# Fitting a nanobody to a YlxR domain-containing protein

The surface this nanobody covers on its target, a YlxR domain-containing protein from Eubacteriales, is mostly helical, with some strand and loop alongside. It mixes leucines and isoleucines with charged and polar side chains.

Target sequence: MKKKPQRSCVSCRTVREKKDLLRVVVTPEGDVVYDPSGKMAGRGAYLCPNEECITQELKKAAKLSKGLKKPLTEEEIKALAQSLLGSIKES

Starting nanobody: EVQLVESGGGLVQPGRSLTLSCAASGFTISGYIGGWYRQAPGKQRELVAAILADLTDYADSVKGRFTISRDNAKNSIYLQMNSLRPEDTALYYCAALSLPSREIYWGQGTQVTVSS

A model of the two together, with the target as the first chain:
């Protein structure tokens, strides 16, 4: 009866454990960012951590926009990309 | 077994080029943020370049001279280092960060020495 939480990727619809997906959130301030903690406030959507799903949504973000219920500008998509890439800078 | 193995380091004269390679085994590199770090004696380790999908970023000190790339068919990442300077002398490490788990895998390092 104990279940690990699962979510579907907005891009490919594959169902995975939440811990194995990337959470993208629209914060209360309206920023679109990667949430590595899984605990940031705001509306979230999930992506598989693979090149195909990431590249598709960073190119156009159609399905990510739908999941977040927010149209994404090119500037917001770029900021999200920088949020993802910046994760490696933490030590 | 998860491994990252660097190669391509060596001794070169200033102004020359080197290509570093990092082969991943035990996992698929394309789902991770790939990175190159370097550490010179007496200094802190610093990020030199990072890659995720088609996105790249570089330390200011190497912009325009170094290029990170990935070859998914070879499960490898690369660092092309052009116009090398003595201050680029360091032990260079490949790294791969798992975004969901925040686990990071490190290679053993490959030495790059730039000297007359």
């Amino acid at each position: 009866m104990k279940k690990k939480p699962q979510r579907s990727c907005v891009s490919c619809r594959t169902v995975r454990e939440k811990k194995d997906l990337l959470r993208v959130v629209v914060t209360p301030e309206g920023d679109v960012v990667y949430d590595p903690s899984g605990k940031m406030a705001g509306r979230g959507a999930y992506l598989c951590p693979n090149e195909e799903c990431i590249t598709q949504e960073l190119k156009k973000a159609a399905k990510l926009s739908k999941g977040l219920k927010k149209p994404l500008t090119e500037e917001e998509i770029k900021a999200l990309a920088q949020s993802l890439l910046g994760s490696i800078k933490e030590s | 077994e998860v491994q990252l193995v660097e190669s391509g380091g060596g001794l070169v004269q200033p102004g020359r080029s080197l290509t570093l390679s990092c082969a991943a085994s035990g996992f698929t590199i394309s789902g991770y943020i790939g990175g190159w770090y370097r550490q010179a004696p007496g200094k802190q380790r610093e990020l030199v370049a990072a890659i995720l999908a088609d996105l790249t970023d570089y330390a200011d000190s190497v912009k325009g001279r170094f290029t990170i790339s990935r070859d998914n068919a070879k499960n490898s990442i690369y660092l092309q280092m052009n116009s090398l300077r003595p201050e680029d002398t360091a032990l260079y490490y490949c790294a791969a960060l798992s975004l969901p788990s925040r686990e990071i895998y490190w290679g053993q390092g490959t030495q790059v020495t730039v000297s007359s």

All structures and outcomes here come from computation, with nothing measured at the bench. Numbering runs sequentially along each chain, without an antibody scheme. Each candidate mutates the baseline, meaning the best binder so far.

At the start, binder Ile33, Tyr37, Leu47 and Leu97 gather around target Ile88. Of the three binding loops, CDR2 reaches target Ile54 and Leu58, and CDR3 extends to target Leu22 and Tyr34.

## CDR1 and CDR3

With glycine 34 to leucine, the binder is predicted to grip the target about the same. Both residues only graze target Ile88 from this CDR1 position, so the added bulk finds nothing new to hold. The baseline stays.

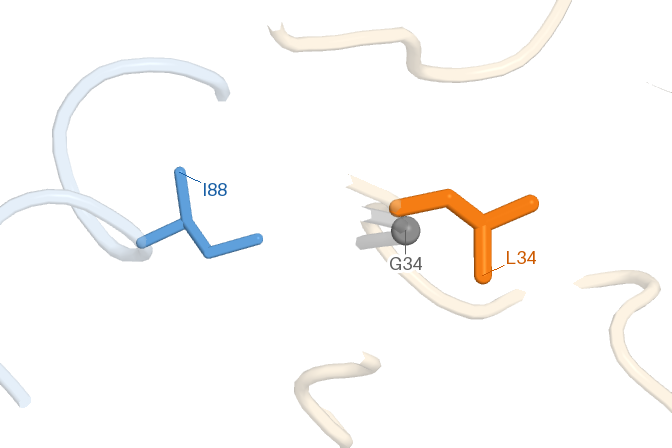
Glycine 34 to leucine near target Ile88, with the old residue gray, the new one orange and the target blue. The close-ups each come from a single predicted structure, whose polar contacts are dashed; some don't hold up in repeat predictions, and the text doesn't count them.

Combining glycine 31 to arginine, leucine 97 to lysine and proline 100 to arginine seems to do nothing for modelled binding. In CDR3, Arg100 makes a salt bridge to target Asp20 and a hydrogen bond to the Lys19 backbone, but gives up Leu22. Binder Lys97 keeps target Ile88 and loses Ser87, while CDR1 position 31 still only brushes target Pro49. Gains and losses may cancel, and none of the mutations is kept.

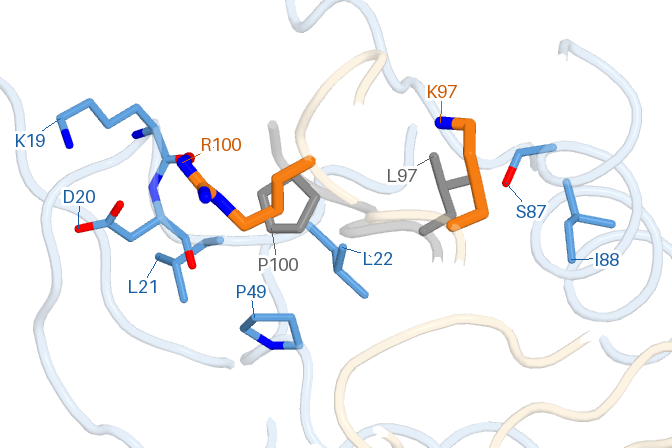
Proline 100 to arginine and leucine 97 to lysine, with target Lys19, Asp20, Pro49 and Ile88.

## CDR2 and its surroundings

According to the prediction, glycine 34 to serine, leucine 52 to threonine and alanine 53 to isoleucine together make the binder far worse at holding the target. No reliable pose emerges, so there are no new contacts to inspect. Binder Leu52 normally rests against target Ile54 and Leu84, and a shorter, polar threonine may suit that greasy patch poorly, but no single mutation can be blamed. The set is dropped.

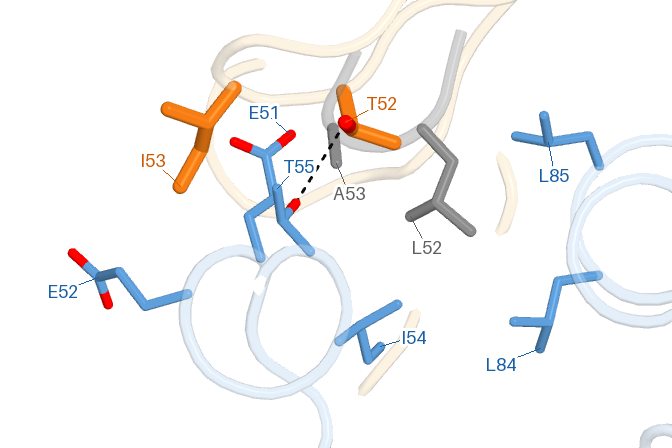
Leucine 52 to threonine and alanine 53 to isoleucine, with target Glu51, Ile54, Thr55 and Leu84.

For isoleucine 51 to methionine, the computed verdict is inconsequential. Either side chain only skims target Leu85, and the baseline keeps isoleucine.

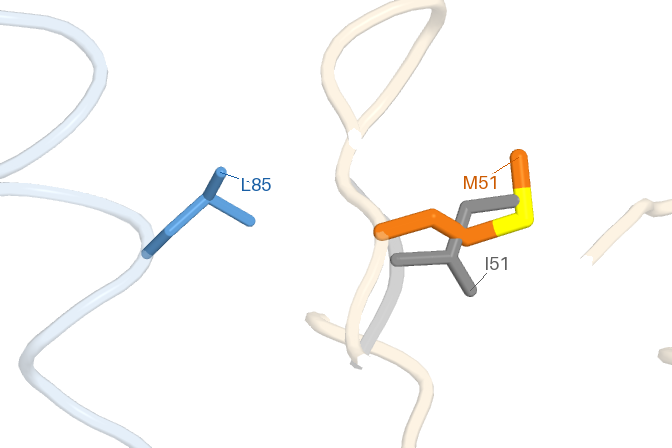
Isoleucine 51 to methionine beside target Leu85.

With alanine 50 to valine, leucine 55 to tryptophan and leucine 99 to methionine, the predicted grip is worse. CDR2 gains locally: Val50 meets target Leu85, and Trp55 adds target Lys59 and a hydrogen bond to the Leu58 backbone. But the pose shifts, and CDR3's Met99 trades target Leu22 and Tyr34, backbone hydrogen bond included, for Pro49, Asn50, Glu51 and Ile54. Target Ile88 loses its packing with binder Ile33 and Leu47 and its hydrogen bond from Tyr37. Those losses plausibly outweigh the gains, and the baseline stands.

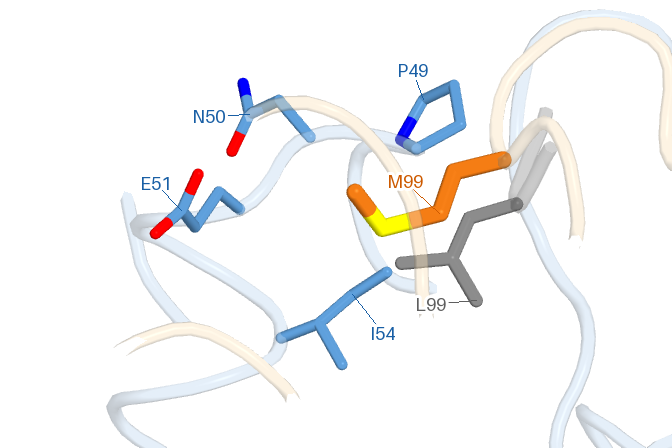
Leucine 99 to methionine near target Pro49, Asn50, Glu51 and Ile54, with the old binder laid onto the new pose.

The alanine 53 to valine mutation seems to make no difference in the model. Valine turns a glancing approach into packing against target Glu51 and Ile54, and binder Arg102 gains a hydrogen bond to the target Ser87 backbone. The contacts don't explain why this brings no benefit. Alanine stays.

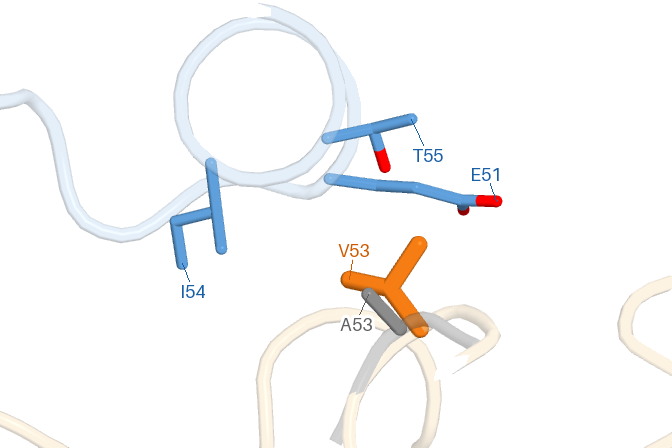
Alanine 53 to valine with target Glu51, Ile54 and Thr55.

By the prediction, threonine 56 to methionine leaves the binder no better or worse at holding the target. The longer, greasier side chain remains at the fringe of target Leu85 and is not kept.

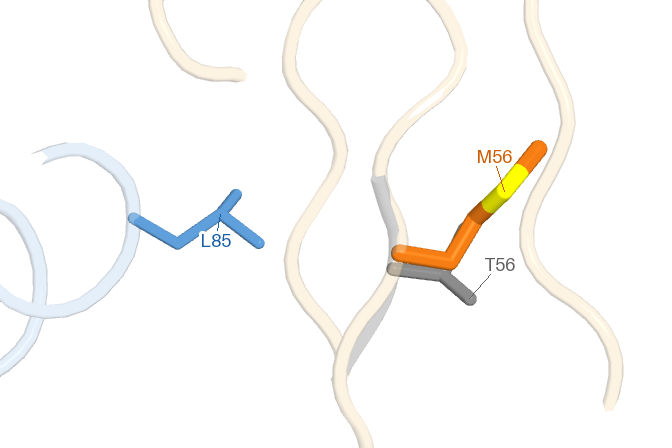
Threonine 56 to methionine near target Leu85.

Over in CDR1, glycine 34 to isoleucine is computed to be inconsequential. Like leucine before it, isoleucine hardly reaches target Ile88, so the baseline is unchanged.

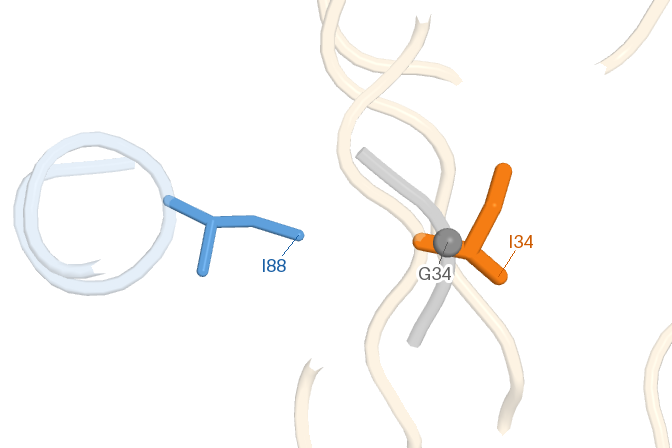
Glycine 34 to isoleucine near target Ile88.

With aspartate 57 to valine, the binder is predicted to grip better. The CDR2 aspartate makes only slight contact with target Leu85 and Lys89, whereas valine settles against Ala81, Gln82 and Leu85. A small hydrophobic group probably suits this helix face better than a carboxylate, which is costly to strip of water.

The pose also moves. Binder Gly31 gains a backbone hydrogen bond to target Glu51, binder Leu52 exchanges target Leu84 for Glu51 and Thr55, and binder Leu47 leaves target Ile88 and Lys89. This candidate becomes the baseline.

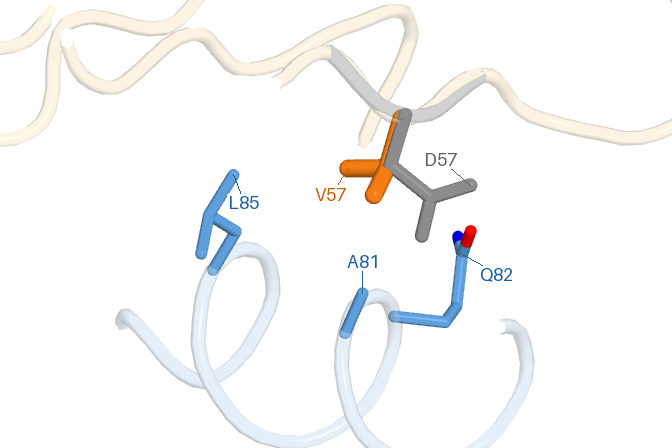
Aspartate 57 to valine with target Ala81, Gln82 and Leu85, the old binder overlaid on the new pose.

## The loops facing target Glu51 and Tyr34

The glycine 31 to aspartate mutation seems to hurt predicted binding badly. The backbone hydrogen bond to target Glu51 disappears, and aspartate finds no lasting partner, although binder Arg102 picks up the target Leu21 backbone. Repulsion between the two acids could contribute. The baseline keeps glycine.

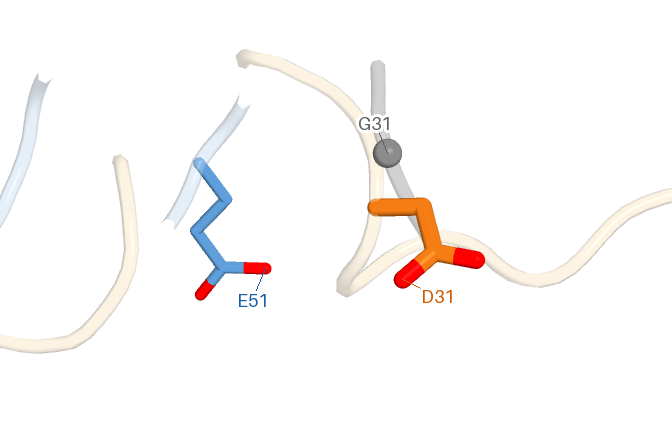
Glycine 31 to aspartate near target Glu51.

According to the model, glycine 31 to leucine also makes the binder far worse at holding on. The same hydrogen bond is lost and the same one gained, and binder Arg70 loses its salt bridge to target Glu51. Leucine is neutral, so charge alone cannot explain both results. In this pose and loop sequence, a side chain here may disturb the backbone's approach to the target. This mutation is dropped too.

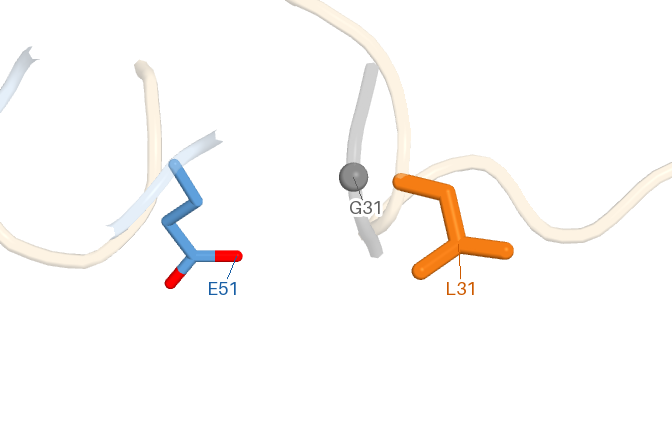
Glycine 31 to leucine near target Glu51.

For arginine 102 to lysine, the predicted verdict is no real change. This CDR3 arginine hydrogen-bonds to target Tyr34 and Ser87, while lysine merely brushes Leu22 and Tyr34. Those bonds apparently add little, perhaps because water substitutes for them. Arginine stays.

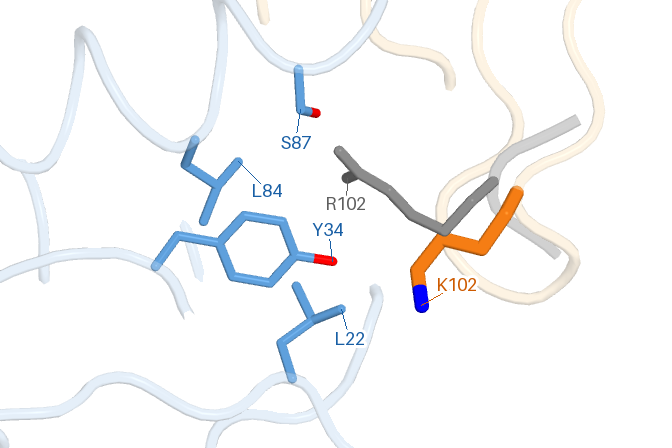
Arginine 102 to lysine with target Leu22, Tyr34, Leu84 and Ser87.

With glycine 31 to aspartate, tyrosine 32 to phenylalanine and arginine 102 to lysine, the modelled grip is far worse. Binder position 31 again loses target Glu51, neither aromatic at binder position 32 holds a steady contact, and Lys102 sheds arginine's hydrogen bonds. Asp31 is the likely culprit, since it is very damaging alone on this baseline while Lys102 is neutral. Nothing carries forward.

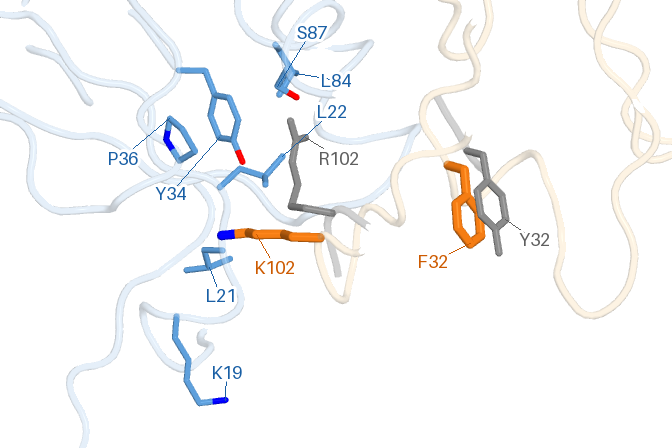
Arginine 102 to lysine and tyrosine 32 to phenylalanine, with target Lys19, Tyr34, Pro36 and Ser87.

Taken together, isoleucine 29 to phenylalanine, serine 30 to asparagine and glycine 31 to aspartate seem to help predicted binding. Binder Asp31 now lies against target Asn50 and hydrogen-bonds to the Glu51 backbone, despite the like charge nearby. Elsewhere, binder Ala95 gains target Ile88, and binder Arg102 trades its bond to target Tyr34 for contacts with Leu21 and Leu22.

Binder Phe29 and Asn30 scarcely touch target Glu51, much like Ser30 before them, and Ile29 has no steady contact to lose. One or both newcomers may instead reshape CDR1 so that aspartate fits. All three mutations enter the baseline.

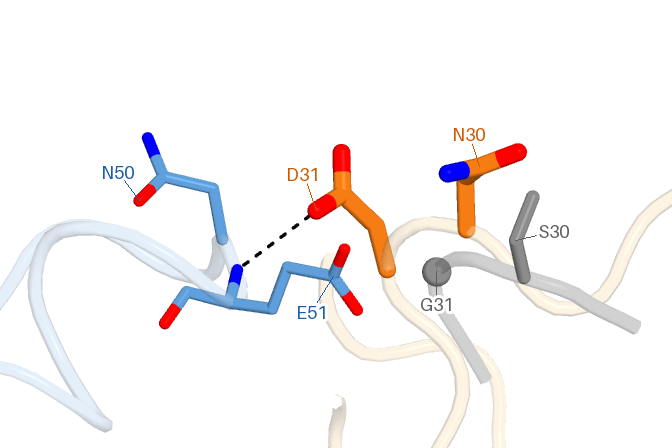
Glycine 31 to aspartate and serine 30 to asparagine, with target Asn50 and Glu51.

On this baseline, the prediction says arginine 102 to lysine makes the binder neither better nor worse. Lysine gives up the hydrogen bond to the target Leu21 backbone and the packing against Leu22, while framework Arg45 gains a salt bridge to target Glu90. The position again looks tolerant of either basic residue, and arginine stays.

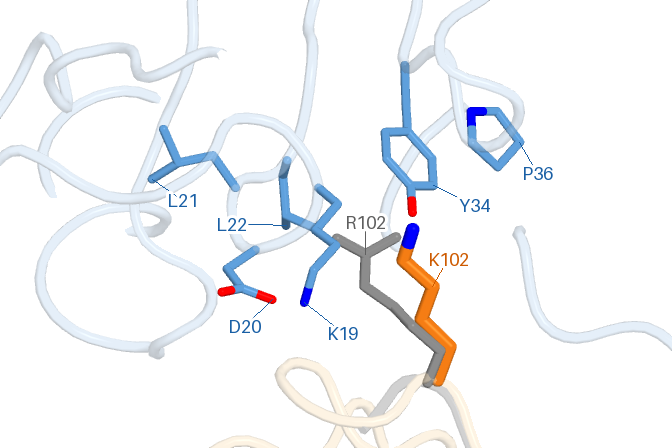
Arginine 102 to lysine with target Leu21, Leu22 and Tyr34.

## The target helices and the end of CDR1

The computed verdict on leucine 55 to phenylalanine is neutral. The ring keeps target Thr55 and Leu58 and swaps Leu85 for Lys59. Framework Trp106 gains target Glu90, but CDR2 neighbours lose contacts, including binder Asp54's salt bridge to target Lys59 and binder Tyr58's backbone bond to target Gln82. The extra bulk seems only to redistribute contacts, so leucine stays.

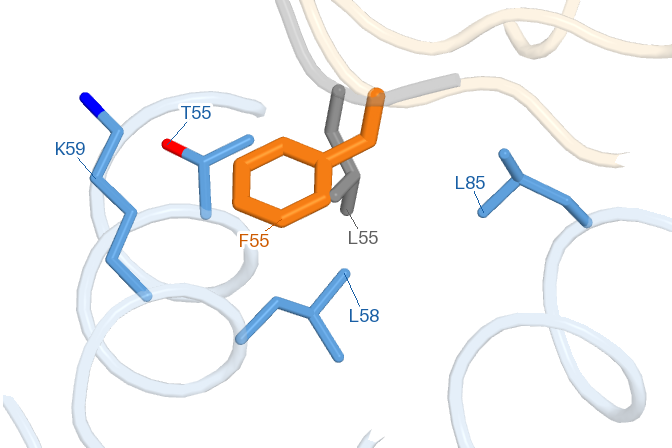
Leucine 55 to phenylalanine with target Thr55, Leu58, Lys59 and Leu85.

With glycine 34 to leucine, this baseline is predicted to grip better, although the same mutation is neutral in the starting design. Neither residue makes steady contact with the target, so direct contacts don't explain it. Leucine may adjust the loops from within: binder Asp31 adds a backbone hydrogen bond to target Glu51, and binder Leu55 moves from target Leu85 to Lys59. Meanwhile, target Glu51 loses its packing with binder Ala53 and its salt bridge with Arg70. The mutation is kept.

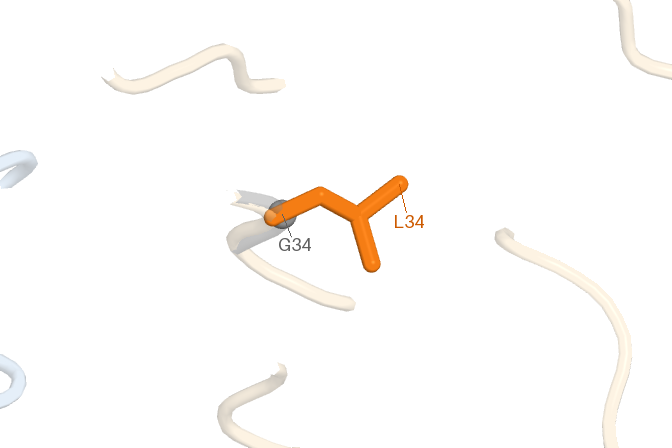
Glycine 34 to leucine, with no target residue close enough to draw.

## The whole interface

The best design carries Phe29, Asn30, Asp31, Leu34 and Val57. It is predicted to bind far better than the start, with a confidently modelled interface.

Final nanobody: EVQLVESGGGLVQPGRSLTLSCAASGFTFNDYILGWYRQAPGKQRELVAAILADLTVYADSVKGRFTISRDNAKNSIYLQMNSLRPEDTALYYCAALSLPSREIYWGQGTQVTVSS

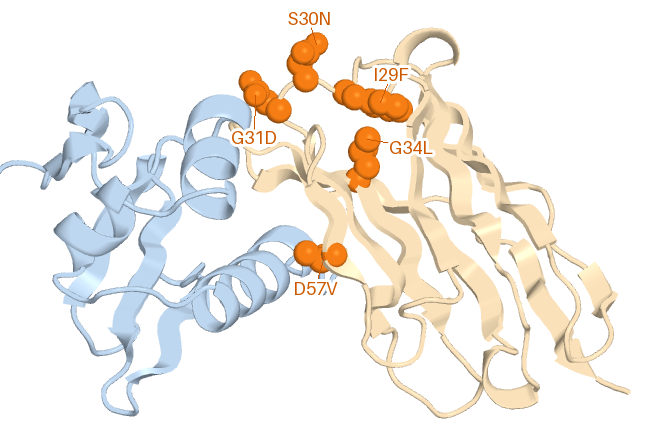
The final complex, with the target pale blue, the binder pale orange and side chains that differ from the start as orange spheres.

The predictions favor hydrophobic cover over the target helices and adjoining loop. Binder Ile33, Tyr37, Ala95, Leu97, Ile104 and Trp106 surround target Ile88, while binder Ile33, Ala50, Leu52 and Val57 cover target Leu85. The clearest lesson is at binder position 57, where a compact nonpolar side chain beats an acid. Leucine suffices at 55, and leucine at 34 helps only in the later background.

They also favor a hydrogen bond from binder position 31 to target Glu51, made by glycine or by aspartate accompanied by Phe29 and Asn30. Avoid replacing that glycine in isolation once it makes the bond, and be wary of combinations that remove binder Leu52 or loosen the hold on target Ile88. Larger side chains at binder positions 53 and 56, methionine at 51 and lysine at 102 offer no predicted gain.